# Editing a minibinder against a bacterial CoA-binding domain-containing protein

The target is a bacterial CoA-binding domain-containing protein.

Target sequence: MSELASESSDTARARSAHRASATGGSRELAKYQDPLEIQRVLNGAKTIAVVGLSNNELRASYFVGYYLKRHGYNVIPVNPRASEILGAKSYPSLLEVPEPVDIVNVFRAPDALPEIARQTVQIGAKALWCQFGVINLEGARIAEDGGVTVVMDRCIKVEHARYVGRMHWLGFNTQRITSVRSGLQ

Starting binder: SKEELKKELLKELDDVLKKNIGKPAKIVIKELKKVFEKFGFSDKQFEDYLYFIADPDKIPDPSFIISEKTAKKIYKASKFFLRSLFGEDDN

This is the structural model for those sequences.
Amino acid sequence: MSELASESSDTARARSAHRASATGGSRELAKYQDPLEIQRVLNGAKTIAVVGLSNNELRASYFVGYYLKRHGYNVIPVNPRASEILGAKSYPSLLEVPEPVDIVNVFRAPDALPEIARQTVQIGAKALWCQFGVINLEGARIAEDGGVTVVMDRCIKVEHARYVGRMHWLGFNTQRITSVRSGLQ
Amino acid sequence: SKEELKKELLKELDDVLKKNIGKPAKIVIKELKKVFEKFGFSDKQFEDYLYFIADPDKIPDPSFIISEKTAKKIYKASKFFLRSLFGEDDN
């Protein structure tokens, strides 16, 4: 446990720096977080295959998948442990999805990403979107080499709400939310 | 550890939300920001948090009074956000 009480600001800063260092190659990662590419990917998509979408509504992937479905995306669960998630048939792998996929959205351990990237290329998806903490530069390279746009260490719900959803009114920095603008519903 | 940090952060978020039931959203957001700053989160990460917890079907209003029901929804979404950042322990 950190010593928050003794020097909370320095300890909190150290935790943030440690997390950034643990992700490695932050300059390399930034190339997969370009706002214009993110907007293009989201605006151009209809079908999203969510790899690692949980049937447990207490999981982040379920929360995000529900959001995508509510916003009109065709959400295809890819999870071998369930037959149906969010009212849609779940497939055991990307290779078994019987329709074109625009975005492969990943809620899996980072070391699973190279194989997921290979499958993303194989099925001809347009983008590979790796959620928070799903960071694997080998996987990114595999996808890129196959012509797939990569978004990494970003939450698709957050970026959709920021750029595409009705919440673009938030087009804020934190100062506008806390002092001047409407913050929450 | 990451699990201990997540627990501490969630406890402080819960405390802030409970103490500020009945207050305008702009006040609650200001207090939530203080918690995130205490734990070393950047302004960008706090902005991501706000977009993550927002209800996309409703138009936000800074004068909106945070009810107990809304506070519980924010807390639940906060758990999902932190699980997304720190990882989920059991898949």

Every structure and outcome here is a computer prediction, with nothing measured in a lab.

## 1. What does D89Y do in the binder's tail?

Binder D89, in the final loop, has no lasting contact with the target.

Prediction: The mutant outperforms the start in silico and becomes the reference, the design that edits are made on and compared with. Y89 lies against target R108, A109, P110 and V134 and hydrogen bonds to the G133 backbone, and the binder shifts. The ring probably gives the tail an anchor.

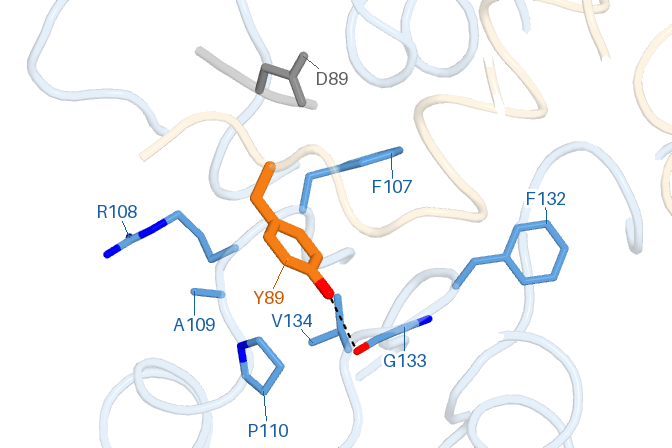
D89Y near target R108, P110 and V134, with the old binder overlaid on the new pose (old side chain gray, new orange, target blue). These views use one predicted model apiece and draw its polar contacts as dashes; the discussion ignores those that don't recur across predictions.

## 2. How do L5R and Y89F fare together?

Binder L5, in helix 1, touches target A14. Y89F removes the tyrosine's hydroxyl.

Prediction: The pair is predicted to be harmless, and the reference stays. R5 loses its contact, while F89 covers the same patch without the hydrogen bond, suggesting that the ring matters more than the hydroxyl.

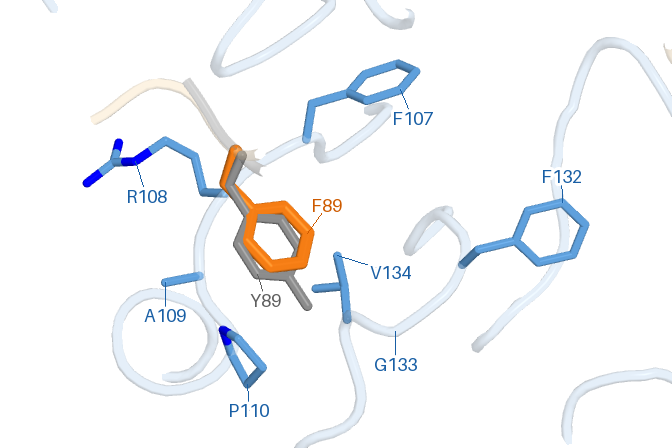
Y89F beside target R108, G133 and V134.

## 3. What happens with F52R?

Binder F52, in helix 3, nestles among target F63, V64, C155, K157 and V158, and its backbone hydrogen bonds to K157.

Prediction: This edit is predicted to be severely harmful and is dropped. The binder can no longer be placed reliably. A largely nonpolar pocket bordered by lysine is probably a poor home for a positive charge.

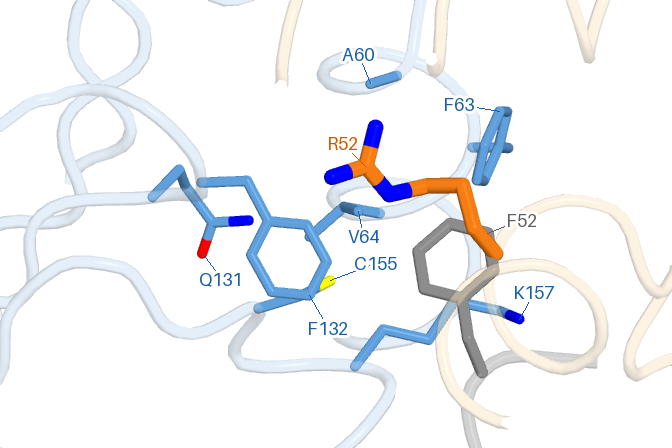
F52R among target F63, V64, C155 and K157.

## 4. What comes of F39Q with D48V?

Binder F39, in helix 2, grazes target R15. D48, in helix 3, rests on target F132 and V158 near E159, and forms a salt bridge with R162.

Prediction: The mutant underperforms in silico and is set aside. The pose changes, Q39 makes only glancing contacts, and V48 keeps the packing without the salt bridge. That lost pairing may be the cost, though neither edit is tested alone.

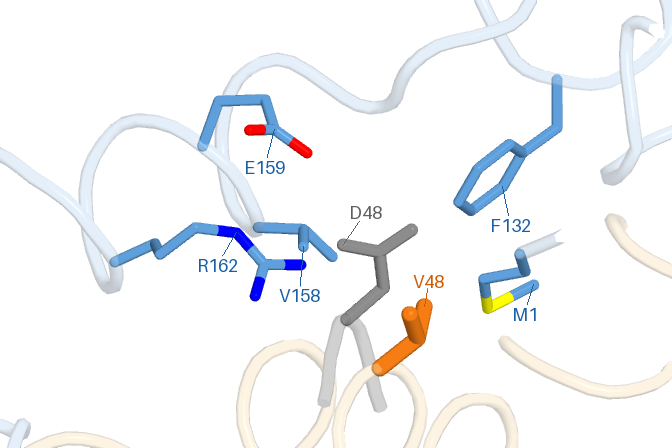
D48V near target F132, V158 and R162.

## 5. Where do K38I and N91G lead?

The backbone of binder K38, in helix 2, hydrogen bonds to target R15. The binder's last residue, N91, hydrogen bonds to target R81 and A109.

Prediction: Together they are predicted to be harmful, so neither is kept. The binder repositions, I38 has no steady partner and G91 only brushes the surface. Lost hydrogen bonds at either site could be responsible.

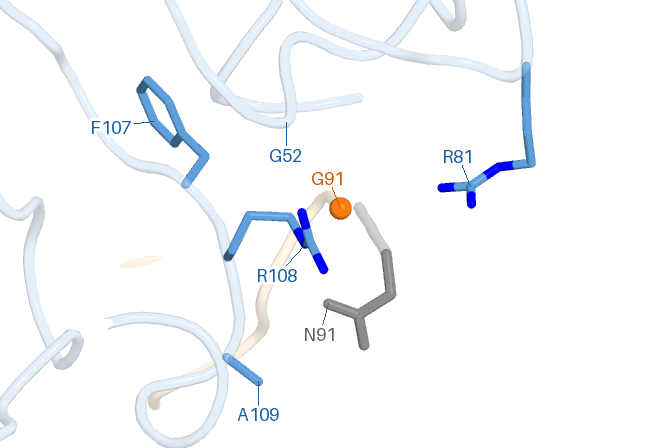
N91G near target R81, R108 and A109.

## 6. What do two tryptophans, K44W and D48W, do?

In helix 3, binder K44 sits near the likewise positive target R154 and R162, while D48 pairs with R162.

Prediction: This mutant underperforms by a wide margin in silico and is discarded. In the shifted pose W44 finds no partner, and W48 meets target F132, R154 and V158. The salt bridge is gone again, and the added bulk may compound that loss.

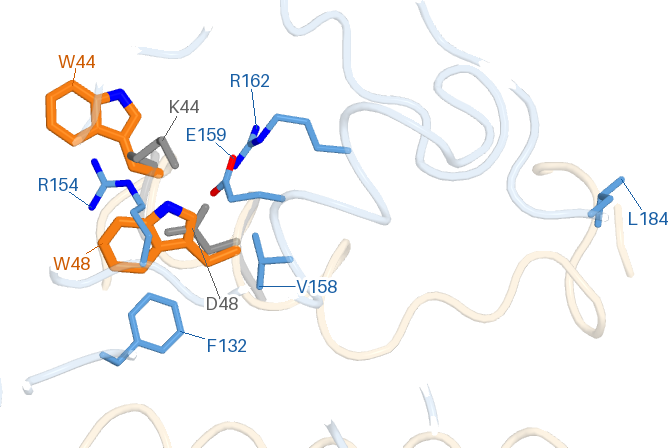
K44W and D48W near target R154, V158 and R162.

## 7. How does P56D play out?

Binder P56, in the loop after helix 3, leans on target M167.

Prediction: The edit is predicted to be helpful and joins D89Y in the reference. D56 retains that contact and adds a salt bridge to target R70. An acidic side chain plausibly suits this basic, polar patch.

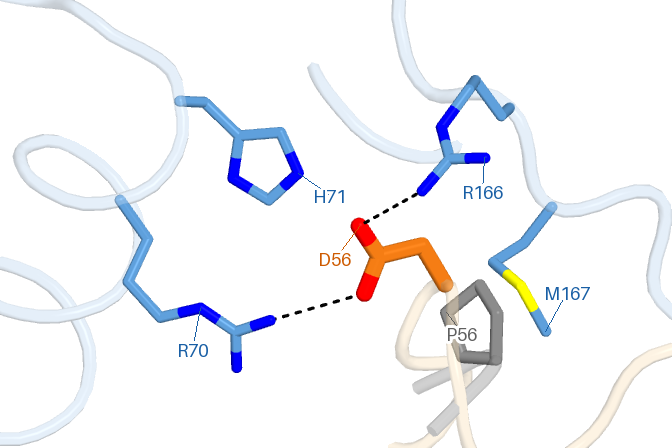
P56D beside target R70, H71 and M167.

## 8. What about E47W with S84N?

Binder E47, in helix 3, pairs with target R162 and touches F172. S84, in helix 4, skims target A60, Q131 and F132.

Prediction: In silico the pair underperforms, leaving the reference unchanged. W47 contacts target L184 instead, N84 meets F132, and the binder moves. Either larger side chain may disturb the fit.

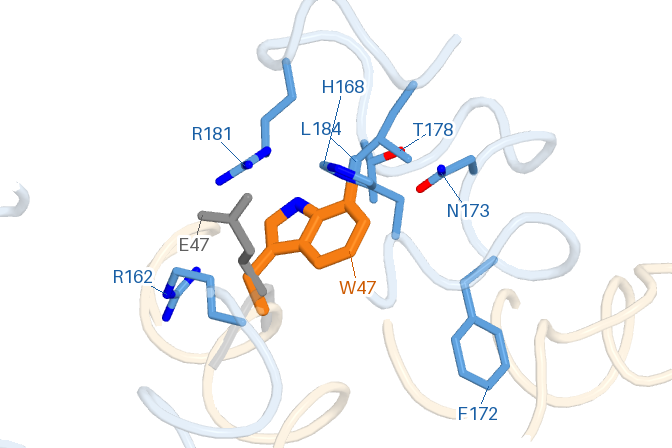
E47W near target R162, F172 and L184.

## 9. Does K2S matter?

Binder K2, in helix 1, has no regular partner on the target.

Prediction: The edit is predicted to be harmless but is not adopted. Serine has no partner either. The bridge from binder D56 to target R70 disappears, so that pairing may not fully explain the benefit of D56.

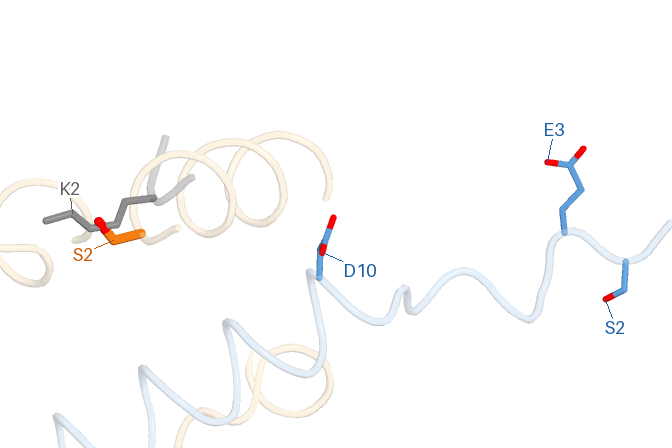
K2S with target S2, E3 and D10.

## 10. What follows from K26R and R83E?

Binder K26, in helix 2, makes no stable contact. R83, in helix 4, hydrogen bonds to the backbone of target L58.

Prediction: The mutant outperforms the reference in silico, and both edits carry forward. R26 stays unengaged, while E83 lies against target R59 and A60, forming a salt bridge with the first and a hydrogen bond to the backbone of the second. Replacing a positive charge beside R59 is a plausible cause, though the edits come together.

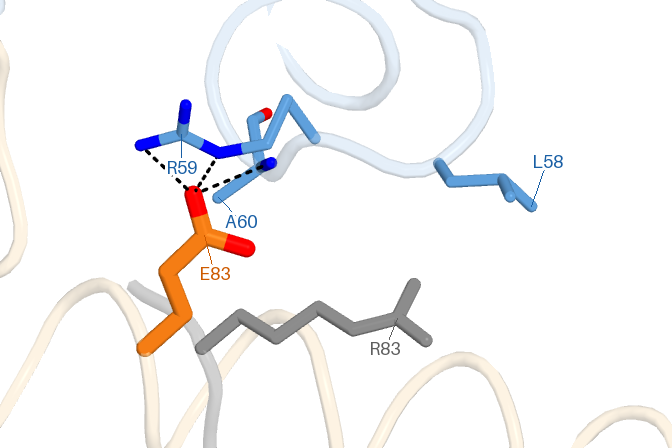
R83E beside target L58, R59 and A60.

## 11. What does R26V change?

Binder R26 has no steady hold on the target.

Prediction: Valine is predicted to be harmless, and the reference keeps R26. V26 is equally unengaged, which points toward position 83 as the source of the previous gain.

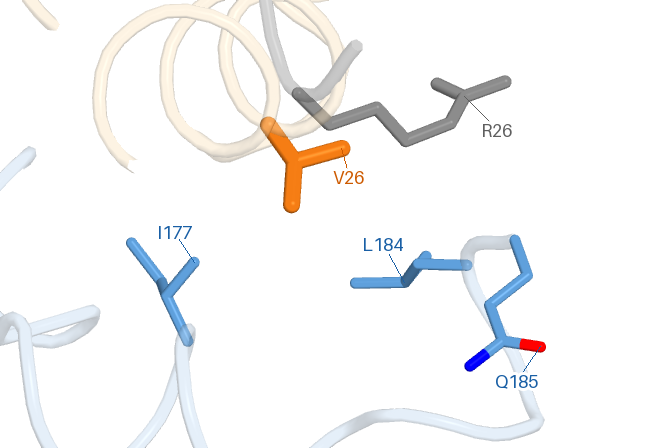
R26V with target I177, L184 and Q185.

## 12. How does the binder respond to L5G?

In helix 1, binder L5 rests against target A14 and A17.

Prediction: The mutant ties with the reference in silico and is not retained. Glycine gives up both contacts, so this packing seems to contribute little, as L5R also suggests.

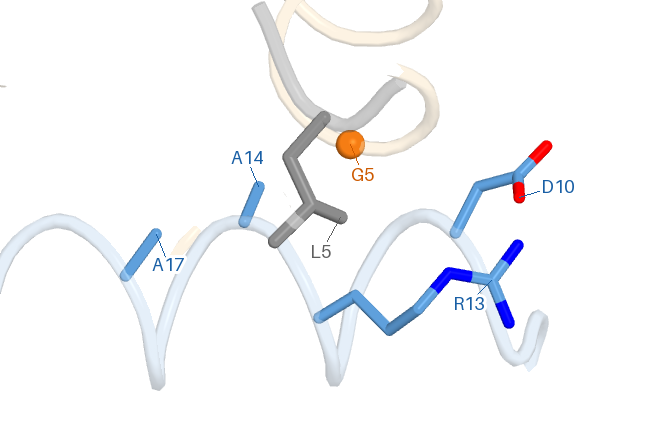
L5G near target A14 and A17.

## 13. What is the effect of F80I?

Binder F80, in helix 4, covers target L58, R59, A60 and F63.

Prediction: The swap is predicted to be harmless, and F80 stays. I80 reaches all of these but R59, while binder K76 and A77 pick up contacts nearby. A smaller nonpolar side chain appears sufficient.

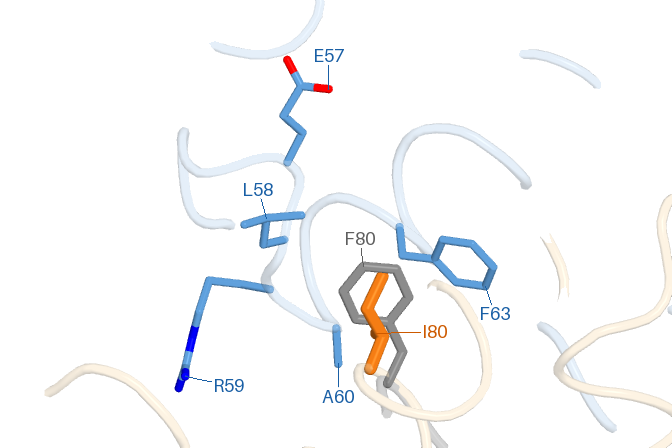
F80I against target L58, A60 and F63.

## 14. How does E83Q compare?

Binder E83 forms a salt bridge with target R59 and hydrogen bonds to the A60 backbone.

Prediction: Glutamine matches glutamate in silico, so E83 remains. Q83 still touches target R59 and hydrogen bonds to the L58 and A60 backbones. Shedding arginine's charge and reaching A60 may matter more than the salt bridge.

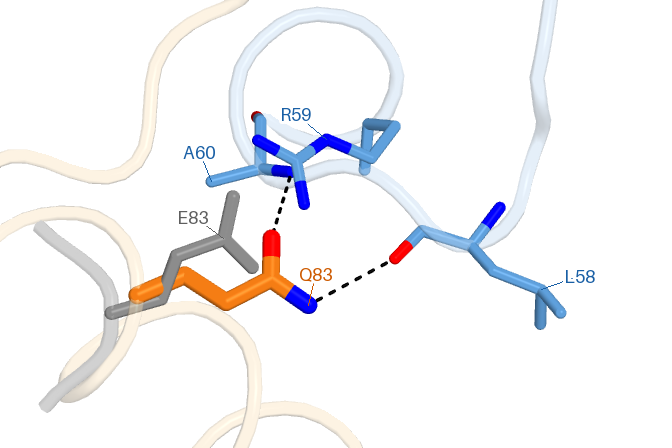
E83Q beside target L58, R59 and A60.

## 15. What if the acids change length, with D43E and E47D?

In helix 3, binder D43 lacks a steady partner, and E47 pairs with target R162.

Prediction: The combination is predicted to be harmless and is not carried on. E43 stays free and D47 scarcely reaches R162, so this salt bridge looks dispensable. Its loss alone is unlikely to explain mutant 8.

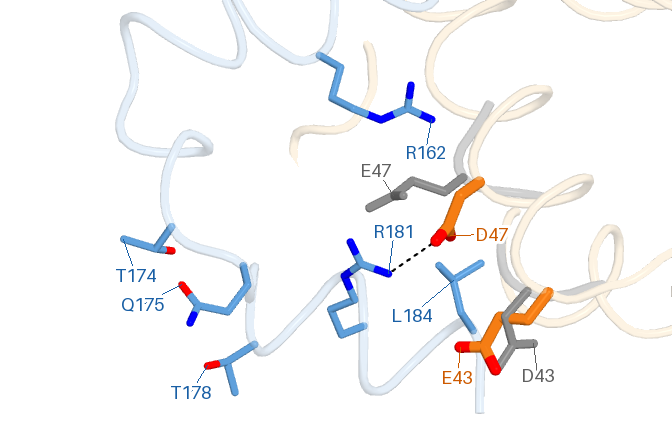
D43E and E47D near target R162, T178 and R181.

## 16. Does D57Q make a difference?

Binder loop residue D57 forms a salt bridge with target R70.

Prediction: The mutant draws level in silico, and the reference stands. Q57 makes no lasting contact, suggesting that this bridge adds little, as is common for charge pairs exposed to water.

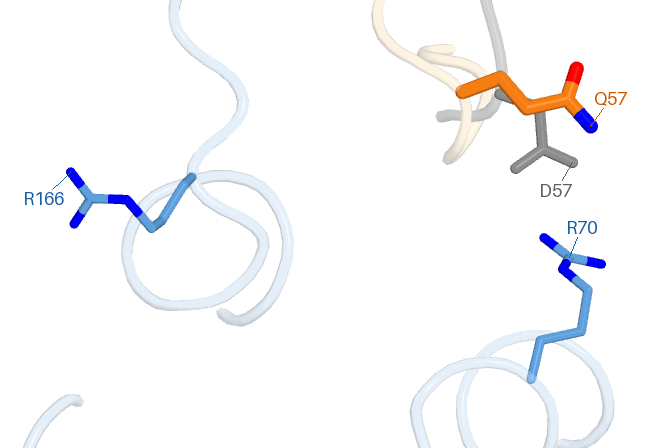
D57Q near target R70 and R166.

## 17. What do F39V and G40D bring?

Binder F39, in helix 2, lightly touches target A14 and R15. G40, in the following loop, brushes target R15 and H18.

Prediction: The pair is predicted to be very harmful and is rejected. Neither new residue engages the target, the pose changes, and binder D48 loses a salt bridge to target R154. The faint original contacts do not explain so large a drop; the edits may disturb the binder's own core or turn.

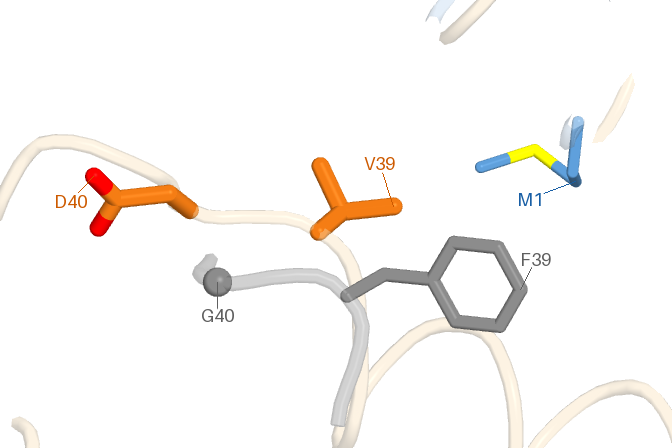
F39V and G40D with target M1, the old binder overlaid on the new pose.

## 18. How does P60I fare?

Binder P60, in a loop, just reaches target F172.

Prediction: Isoleucine is predicted to be harmless and is not taken up. I60 settles on target M167, and binder D55 pairs with target R70, but the added contacts bring no clear advantage.

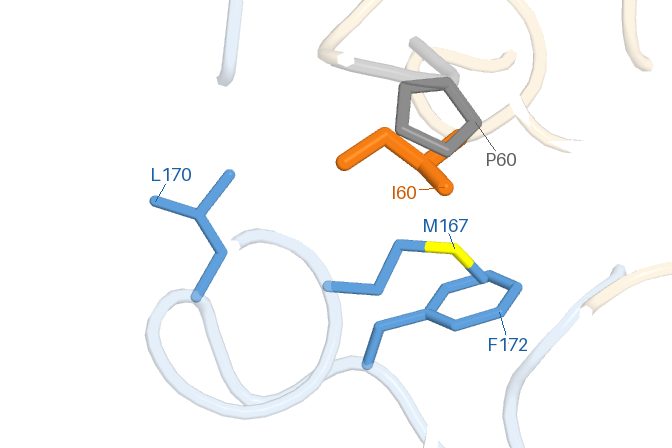
P60I near target M167, L170 and F172.

## What does this target want from a binder?

The best design is mutant 10, which carries K26R, P56D, R83E and D89Y and far outperforms the start in silico.

Final binder: SKEELKKELLKELDDVLKKNIGKPARIVIKELKKVFEKFGFSDKQFEDYLYFIADDDKIPDPSFIISEKTAKKIYKASKFFLESLFGEYDN

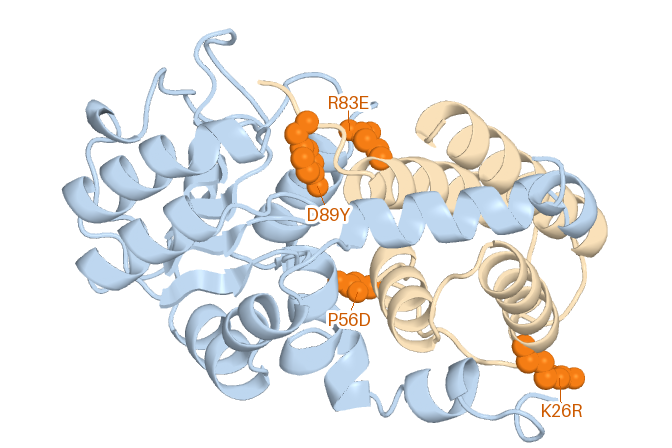
The final complex, with the target pale blue, the binder pale orange and side chains that differ from the start as orange spheres.

The predictions favor a nonpolar center, with binder F52 in the pocket around target F63, V64 and C155, and binder Y51 packed alongside. They also favor an aromatic ring at binder position 89, near target R108 and V134. At position 80, phenylalanine and isoleucine serve equally well.

Around that center, they favor glutamate or glutamine over arginine at position 83, beside target R59. Aspartate is preferred to proline at 56, and in the final model it hydrogen bonds to target Y67 and H71 instead of pairing with R70. Binder D48, bridging to target R154 and R162, looks worth keeping, though it is only ever edited alongside another residue. Positions 2, 5, 26, 57 and 60 tolerate the edits tried.

The predictions argue most clearly against arginine at 52. On the evidence of paired edits, they also disfavor adding tryptophans to helix 3 and altering binder residues 38 to 40, although partner edits such as S84N and N91G may share the blame.